Side-chain replacements in a nanobody against a bacterial DeoR/GlpR regulator

The surface this nanobody covered on its target, a bacterial DeoR/GlpR transcriptional regulator, was mostly helical. Small and aliphatic side chains lay among charged ones, with the target's C-terminal tail along one edge. All structures and outcomes described here were predicted by computer, and none was measured in an experiment.

Target sequence: MVALLALLNDRGQLPLSFLATELNASEATIRRDVAVLASQGLLDRTHGGARPAKGRHELPERLRGSRNPDAKTRIAIAAARMIPEGKHAIGLTGGTTAASVLRALAHRDDLTIITNSLTIGMEAAAQGQARVLIAGGVLRSNSLELVGSLAEATLRLVNVGTAIVGADGISSVGGLTTHDDIEARTNHTMIERAQRVICVADSSKIGHVTLSKMGDLSEIDVLITDAGAPADEIARIREAGVEVHVLPTVPEGP

Starting nanobody: EVQLLESGGGEVQPGGSLRLSCAASGFTFSEDIMSWYRQAPGKQREWVSVIFGGGGAEYAESVKGRFTISRDNAKNTLYLQMSSLRAEDTAVYYCTSINPTDPNSVDLKTYWGQGTLVTVKP

Modelled complex:
């Protein structure tokens, strides 16, 4: 079911036959799953197919499968390597790629993790090696981020050495964008407090613009993405002054 | 010198199980990020699973719920427990390692084993 929703959100309206082929399932199975998801308001049925639910539905965090899990992992490792040795304060916003950055830093005991993400805060606490500062606020259940004026006030009291930020879209036209305006403001406060800002975004986010502006490209020092990103959009982002690293989709083998 | 040596491949019937092992030497195993990749005949190499130094793991959707990655830091060994095997799981399986502290900030030098063949007979 998560894979079905991911396909629709990525590609738009699709026939049941295409969904069945891509998900290695029968059309009967796909029809049943589409009916269940439609009854929950997570997609819309069409003649012979399905499409993403219009505008009113952001997928809950638990249902957001990783579209490119290997790419996100390698992006996260590259970002983790850019964190200076020695004591350092790292800001992590929410998202699966930021969670992978945290995991890639599990060997570091010299870090302070500053986050407005409930899931990252819990995982950092379970790792037990870093000091964790959680910027409290109103919990957005869909993103599991703590947002709003209380979170912003906490972030304004600290200095962030490096902020690792995700986005729902990054583009030359729209800058950094996300689905929610309060989330956008809270995450922008993290960006404002950071000495260095590294955006981690798999190629599915490159060239996309979503509802709420989180920041301009001029506020970003580094973008790390994968080779699936449109080359012309990468070139435009570089022209805006961003240092862009494009990782291969699959690492070189033996 | 980093060395990775896979073992445990072989022939198995559909629905069967195998456990792959990867013996590692020449680096600080407990900190490295370890992965499994596979390559079926005539297909591109694909990622299977990753395990981080702290034990967190992620899986490709095609193997989630059927495969389990694990590590034994005392033995410097990475494992892939495969169950409910299917014909499409037939491939050469490769163990990989990335050192998270490599001084080249974005150049992800990846160390590879030689691979072990898994064949799921129809």
């Amino acid at each position: 079911m998560v894979a079905l929703l991911a396909l629709l959100n990525d590609r738009g309206q699709l026939p049941l036959s295409f969904l069945a082929t891509e998900l290695n399932a029968s059309e009967a199975t796909i029809r049943r799953d589409v009916a269940v998801l439609a009854s929950q308001g997570l997609l819309d049925r069409t003649h012979g197919g399905a499409r993403p639910a219009k505008g009113r539905h952001e997928l809950p965090e638990r249902l957001r499968g990783s579209r490119n899990p290997d790419a996100k992992t390698r992006i996260a490792i590259a970002a983790a390597r850019m964190i200076p040795e020695g004591k350092h304060a790292i800001g992590l916003t929410g998202g699966t790629t930021a969670a992978s950055v945290l995991r890639a830093l599990a060997h570091r005991d010299d870090l302070t993790i500053i986050t407005n993400s409930l899931t990252i805060g819990m995982e950092a606490a379970a790792q037990g090696q870093a000091r964790v500062l959680i910027a409290g606020g109103v919990l957005r259940s869909n993103s599991l981020e703590l947002v709003g004026s209380l979170a912003e006030a906490t972030l304004r009291l600290v200095n962030v050495g490096t902020a690792i930020v995700g986005a729902d879209g990054i583009s030359s036209v729209g800058g950094l964008t996300t689905h929610d305006d309060i989330e956008a403001r809270t995450n922008h406060t993290m960006i404002e407090r950071a000495q260095r800002v590294i955006c981690v975004a798999d190629s599915s986010k490159i060239g996309h613009v979503t509802l709420s502006k989180m920041g301009d490209l001029s506020e970003i020092d580094v973008l790390i993405t994968d080779a699936g990103a449109p080359a012309d959009e990468i070139a435009r982002i570089r022209e805006a002054g961003v240092e862009v690293h494009v990782l291969p989709t699959v690492p070189e083998g033996p | 010198e980093v060395q990775l040596l896979e073992s445990g491949g072989g022939e198995v019937q559909p629905g069967g199980s195998l456990r792959l092992s990867c013996a590692a030497s020449g680096f600080t195993f407990s900190e490295d990020i370890m992965s499994w990749y596979r390559q079926a005949p005539g297909k591109q190499r694909e990622w299977v699973s990753v395990i981080f130094g702290g034990g967190g793991a992620e899986y490709a959707e095609s193997v989630k719920g059927r495969f389990t990655i694990s590590r034994d830091n005392a033995k410097n060994t990475l494992y892939l427990q495969m169950s409910s095997l299917r014909a499409e799981d037939t491939a050469v399986y490769y163990c990989t390692s990335i050192n998270p502290t490599d001084p080249n900030s974005v150049d992800l030098k990846t160390y590879w084993g030689q691979g072990t063949l898994v064949t799921v007979k129809p």

Numbering runs sequentially along each chain and follows no antibody scheme. Each mutant was compared with its parent, the best design up to that point.

The first replacement, V106P, was in CDR3, where the valine rested against target A78, M82 and H245. Predicted binding was preserved. The proline kept no steady contact, which suggested that the valine's packing was dispensable in this setting. The parent was retained.

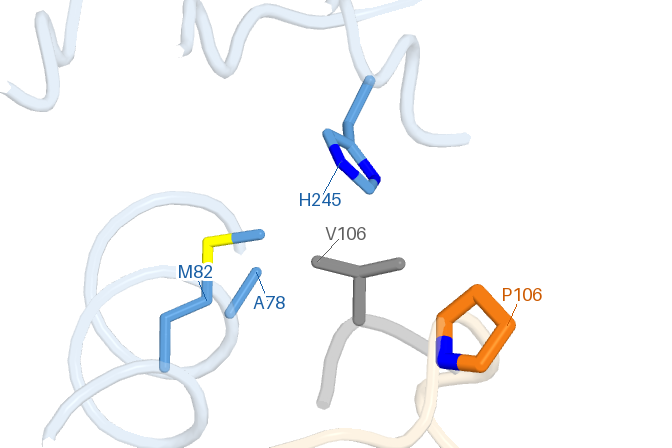
V106P beside target A78, M82 and H245, with the old side chain in gray, the new one in orange and target residues in blue. Throughout, dashed lines are the polar contacts of just the one model drawn; the discussion ignores those that don't recur across predictions.

P100L changed a CDR3 proline that only grazed target R81, A104 and H107. With this replacement, the binder was expected to track the parent closely. Leucine lay against R81, and a backbone hydrogen bond to that arginine passed from binder N99 to D102, probably an even trade. The parent stayed.

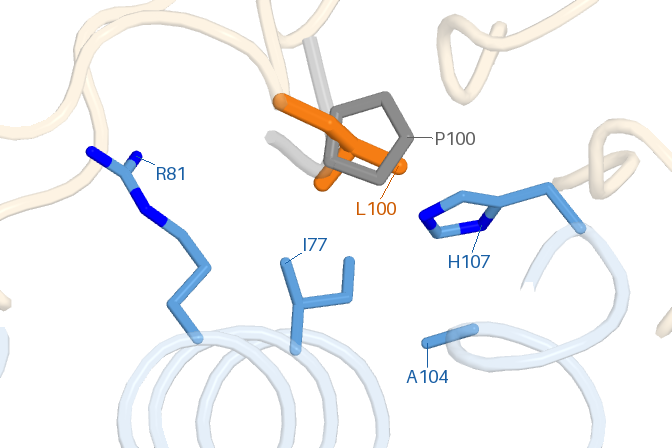
P100L with target I77, R81, A104 and H107.

L108F altered a CDR3 leucine nestled among target R74, I77, A78 and R81. Checked in silico, it looked like a downgrade and was dropped. Phenylalanine touched the same residues, so the contacts alone did not explain the loss; a flat, rigid ring may have fitted less comfortably.

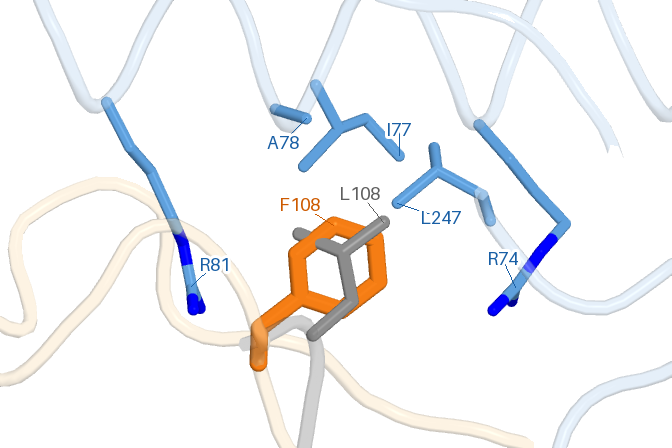
L108F with target R74, I77, A78, R81 and L247.

In CDR1, I33W replaced an isoleucine seated on target I77 and A104. Predicted binding was greatly diminished. Tryptophan also reached target T73 and A76, but target R81 lost its backbone hydrogen bond from binder N99 and its contact with binder L108. The bulky ring probably disturbed the seating of CDR3.

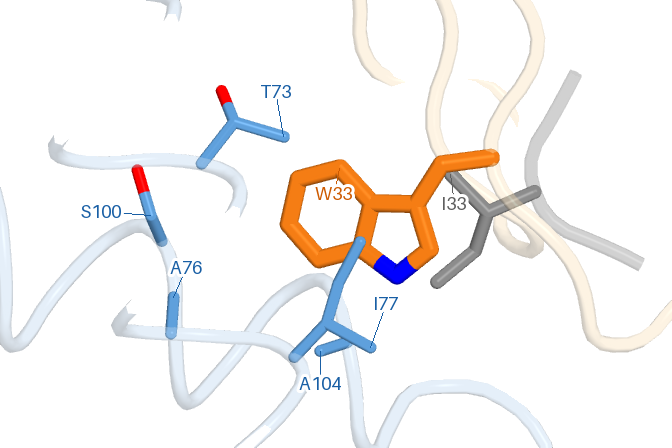
I33W with target T73, A76, I77, S100 and A104.

D102G removed a CDR3 aspartate side chain at a position that just brushed target R81. A binder carrying it was predicted to outbind the parent, and this mutant became the new parent. Glycine made equally little contact, leaving the gain unexplained, although its backbone freedom may have let the loop settle more easily.

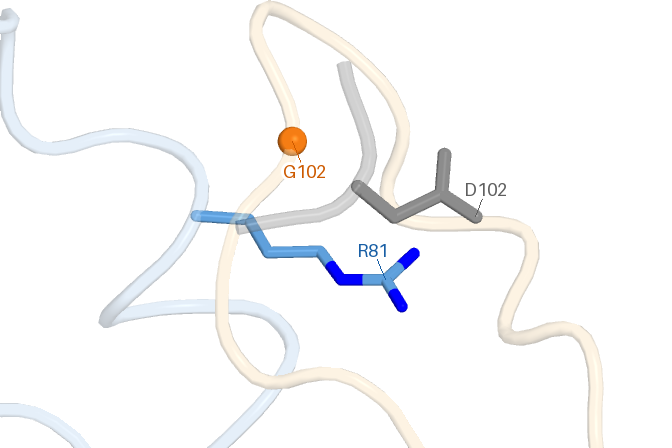
D102G with target R81.

I33M returned to the isoleucine lying on target I77 and A104. In the model, it looked like a severe downgrade. Methionine touched target T73 and I77 but left A104. Binder P100 and S105 gained contacts with target R81, while N99 lost its bond there, and packing on target H107 and P251 was reduced. A flexible, unbranched chain apparently could not stand in for isoleucine's compact shape.

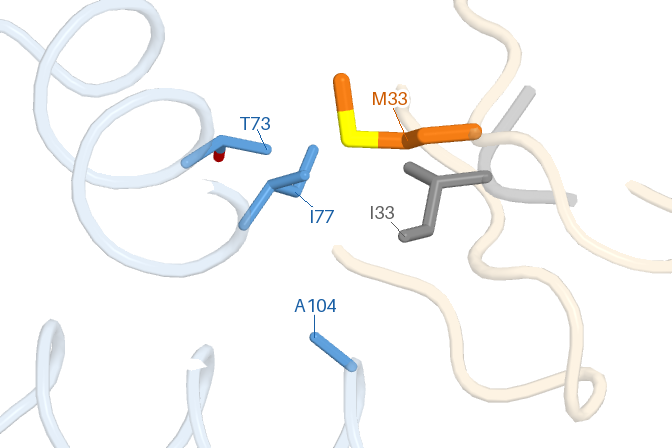
I33M with target T73, I77 and A104.

V106P was then made in the D102G parent, where the valine touched only target H245. Predicted binding was enhanced, and the replacement was carried forward. Proline now fitted against target A78, M82 and H245. Since only D102G distinguished this mutant from the earlier V106P, the glycine plausibly allowed a loop shape that suited the rigid ring.

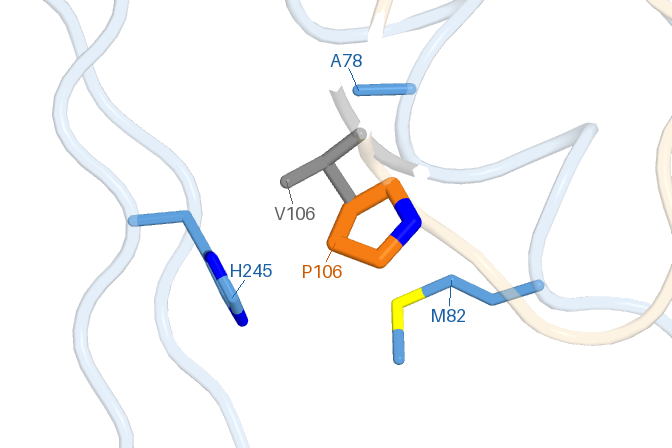
V106P in the D102G background, with target A78, M82 and H245.

G56S added a side chain at a CDR2 position with no lasting target contact. With serine included, the binder was expected to outbind the parent. Serine leaned against target R103, the salt-bridge partner of binder E58, and probably extended the interface at its edge. The parent became G56S/D102G/V106P.

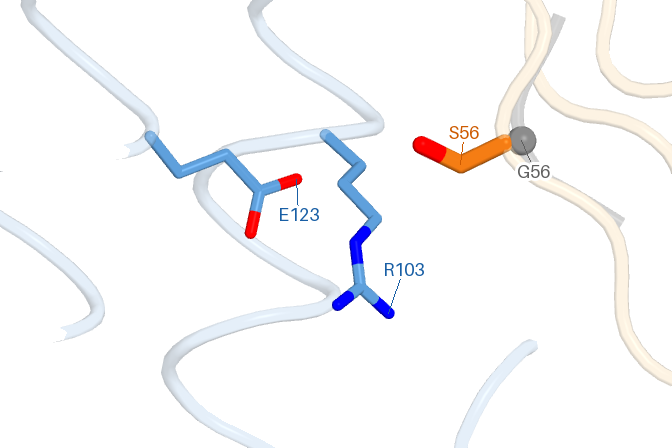
G56S with target R103 and E123.

P100D put a negative charge in place of the CDR3 proline, which by now sat against target A104 and H107. Computed binding fell sharply. Aspartate formed a salt bridge with target R81, but binder T101 and S105 lost their backbone hydrogen bonds to that arginine, and T101 lost its bond to H107. The charge pair seemed to come at the expense of a more valuable network.

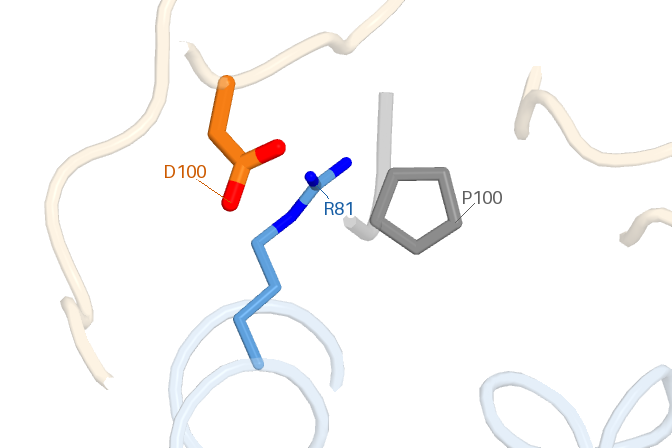
P100D with target R81, the old binder laid onto the new pose.

P100L was revisited in this parent, again replacing the proline on target A104 and H107. The calculation made it look like a downgrade. Leucine kept only H107, and hydrogen bonds from binder T101 to H107 and from binder N104 to target R81 disappeared. Leucine had been tolerated earlier, so proline probably mattered more once the loop had seated it against the target.

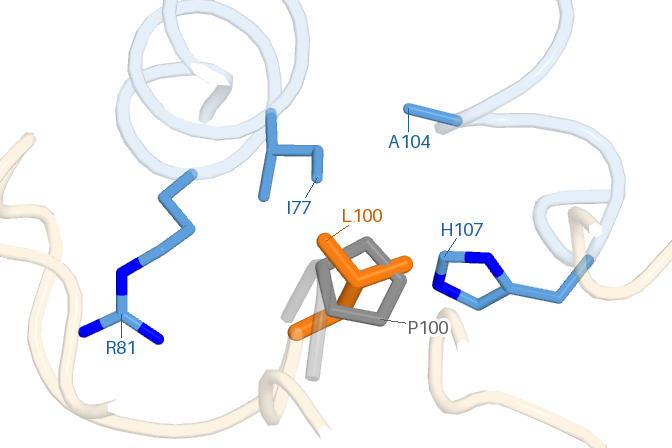
P100L in the G56S/D102G/V106P background, with target I77, R81, A104 and H107.

I33N offered a polar amide where isoleucine met target I77 and A104. This mutant was predicted to underperform the parent. Asparagine held I77 but lost A104, and despite new contacts from CDR2, binder N99 and T101 lost backbone hydrogen bonds to target R81. Together with tryptophan and methionine, it suggested that this spot needed both isoleucine's shape and its nonpolar character.

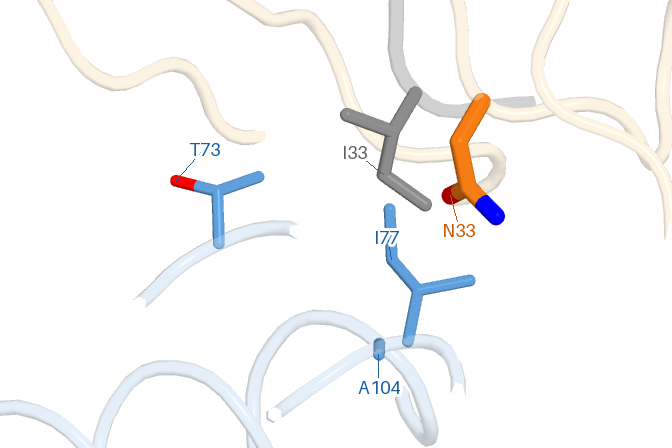
I33N with target T73, I77 and A104.

N104Q lengthened a CDR3 residue whose backbone was hydrogen-bonded to the backbone of target R81. In silico it looked like a wash, and the parent was kept. Glutamine retained the bond and also touched target P84. A main-chain interaction would be expected to care little about such a conservative side-chain change.

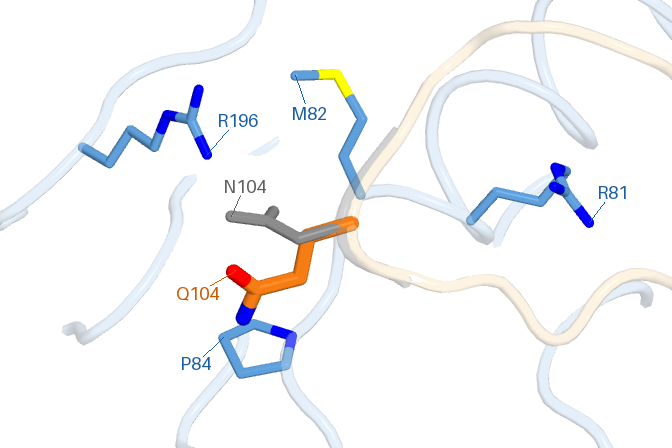
N104Q with target R81, M82, P84 and R196.

L108W enlarged the leucine that now lay among target R74, I77, A78 and L247. Modelled binding was diminished. Tryptophan kept those neighbours and added R81, while target P251 gained a hydrogen bond from binder R45 and lost contact with binder T110. As with phenylalanine, an aromatic ring seemed a poorer match for the space than leucine.

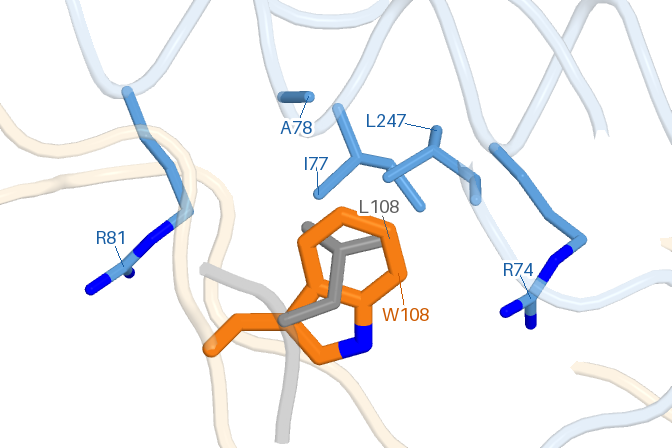
L108W with target R74, I77, A78, R81 and L247.

V50I added a carbon to a CDR2 valine that scarcely reached target T73. With isoleucine there, the binder was predicted to fall short of the parent. The new side chain made fuller contact with T73, so the contacts offered no clear reason for the loss, though crowding was possible.

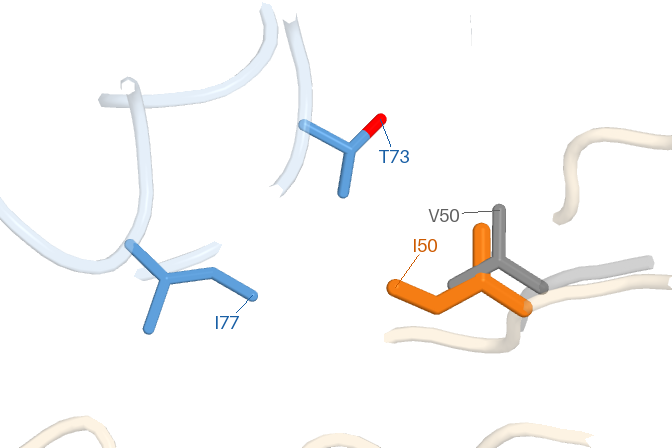
V50I with target T73 and I77.

The best design overall was G56S/D102G/V106P. It was predicted to bind far better than the starting nanobody, and its interface was modelled with confidence.

Final nanobody: EVQLLESGGGEVQPGGSLRLSCAASGFTFSEDIMSWYRQAPGKQREWVSVIFGGGSAEYAESVKGRFTISRDNAKNTLYLQMSSLRAEDTAVYYCTSINPTGPNSPDLKTYWGQGTLVTVKP

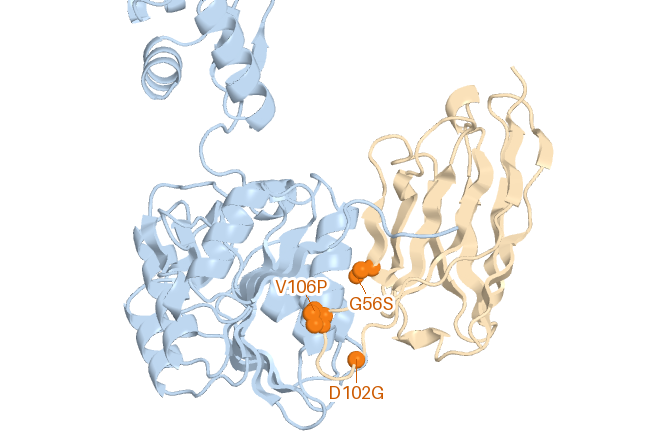
The final complex, with the target in pale blue, the binder in pale orange and the side chains that differ from the start as orange spheres.

Against this target, the predictions favored aliphatic side chains of the existing size around target I77: isoleucine at binder position 33 and leucine at 108. Binder aromatics, never varied, covered the surrounding surface, with Y37 and W47 at target D70, F52 between target T73 and A104, and W112 along the tail. Target R103 was met by acidic E58 and a small serine at binder position 56.

In CDR3, the predictions favored glycine at 102 together with proline at 106, and proline retained at 100, in a loop that held target R81 through backbone hydrogen bonds. They disfavored aromatics at 108, bulky, flexible or polar replacements at 33, isoleucine at 50, and an acid at 100 competing for R81. An added contact was not enough by itself, particularly when it cost the loop its hydrogen bonds.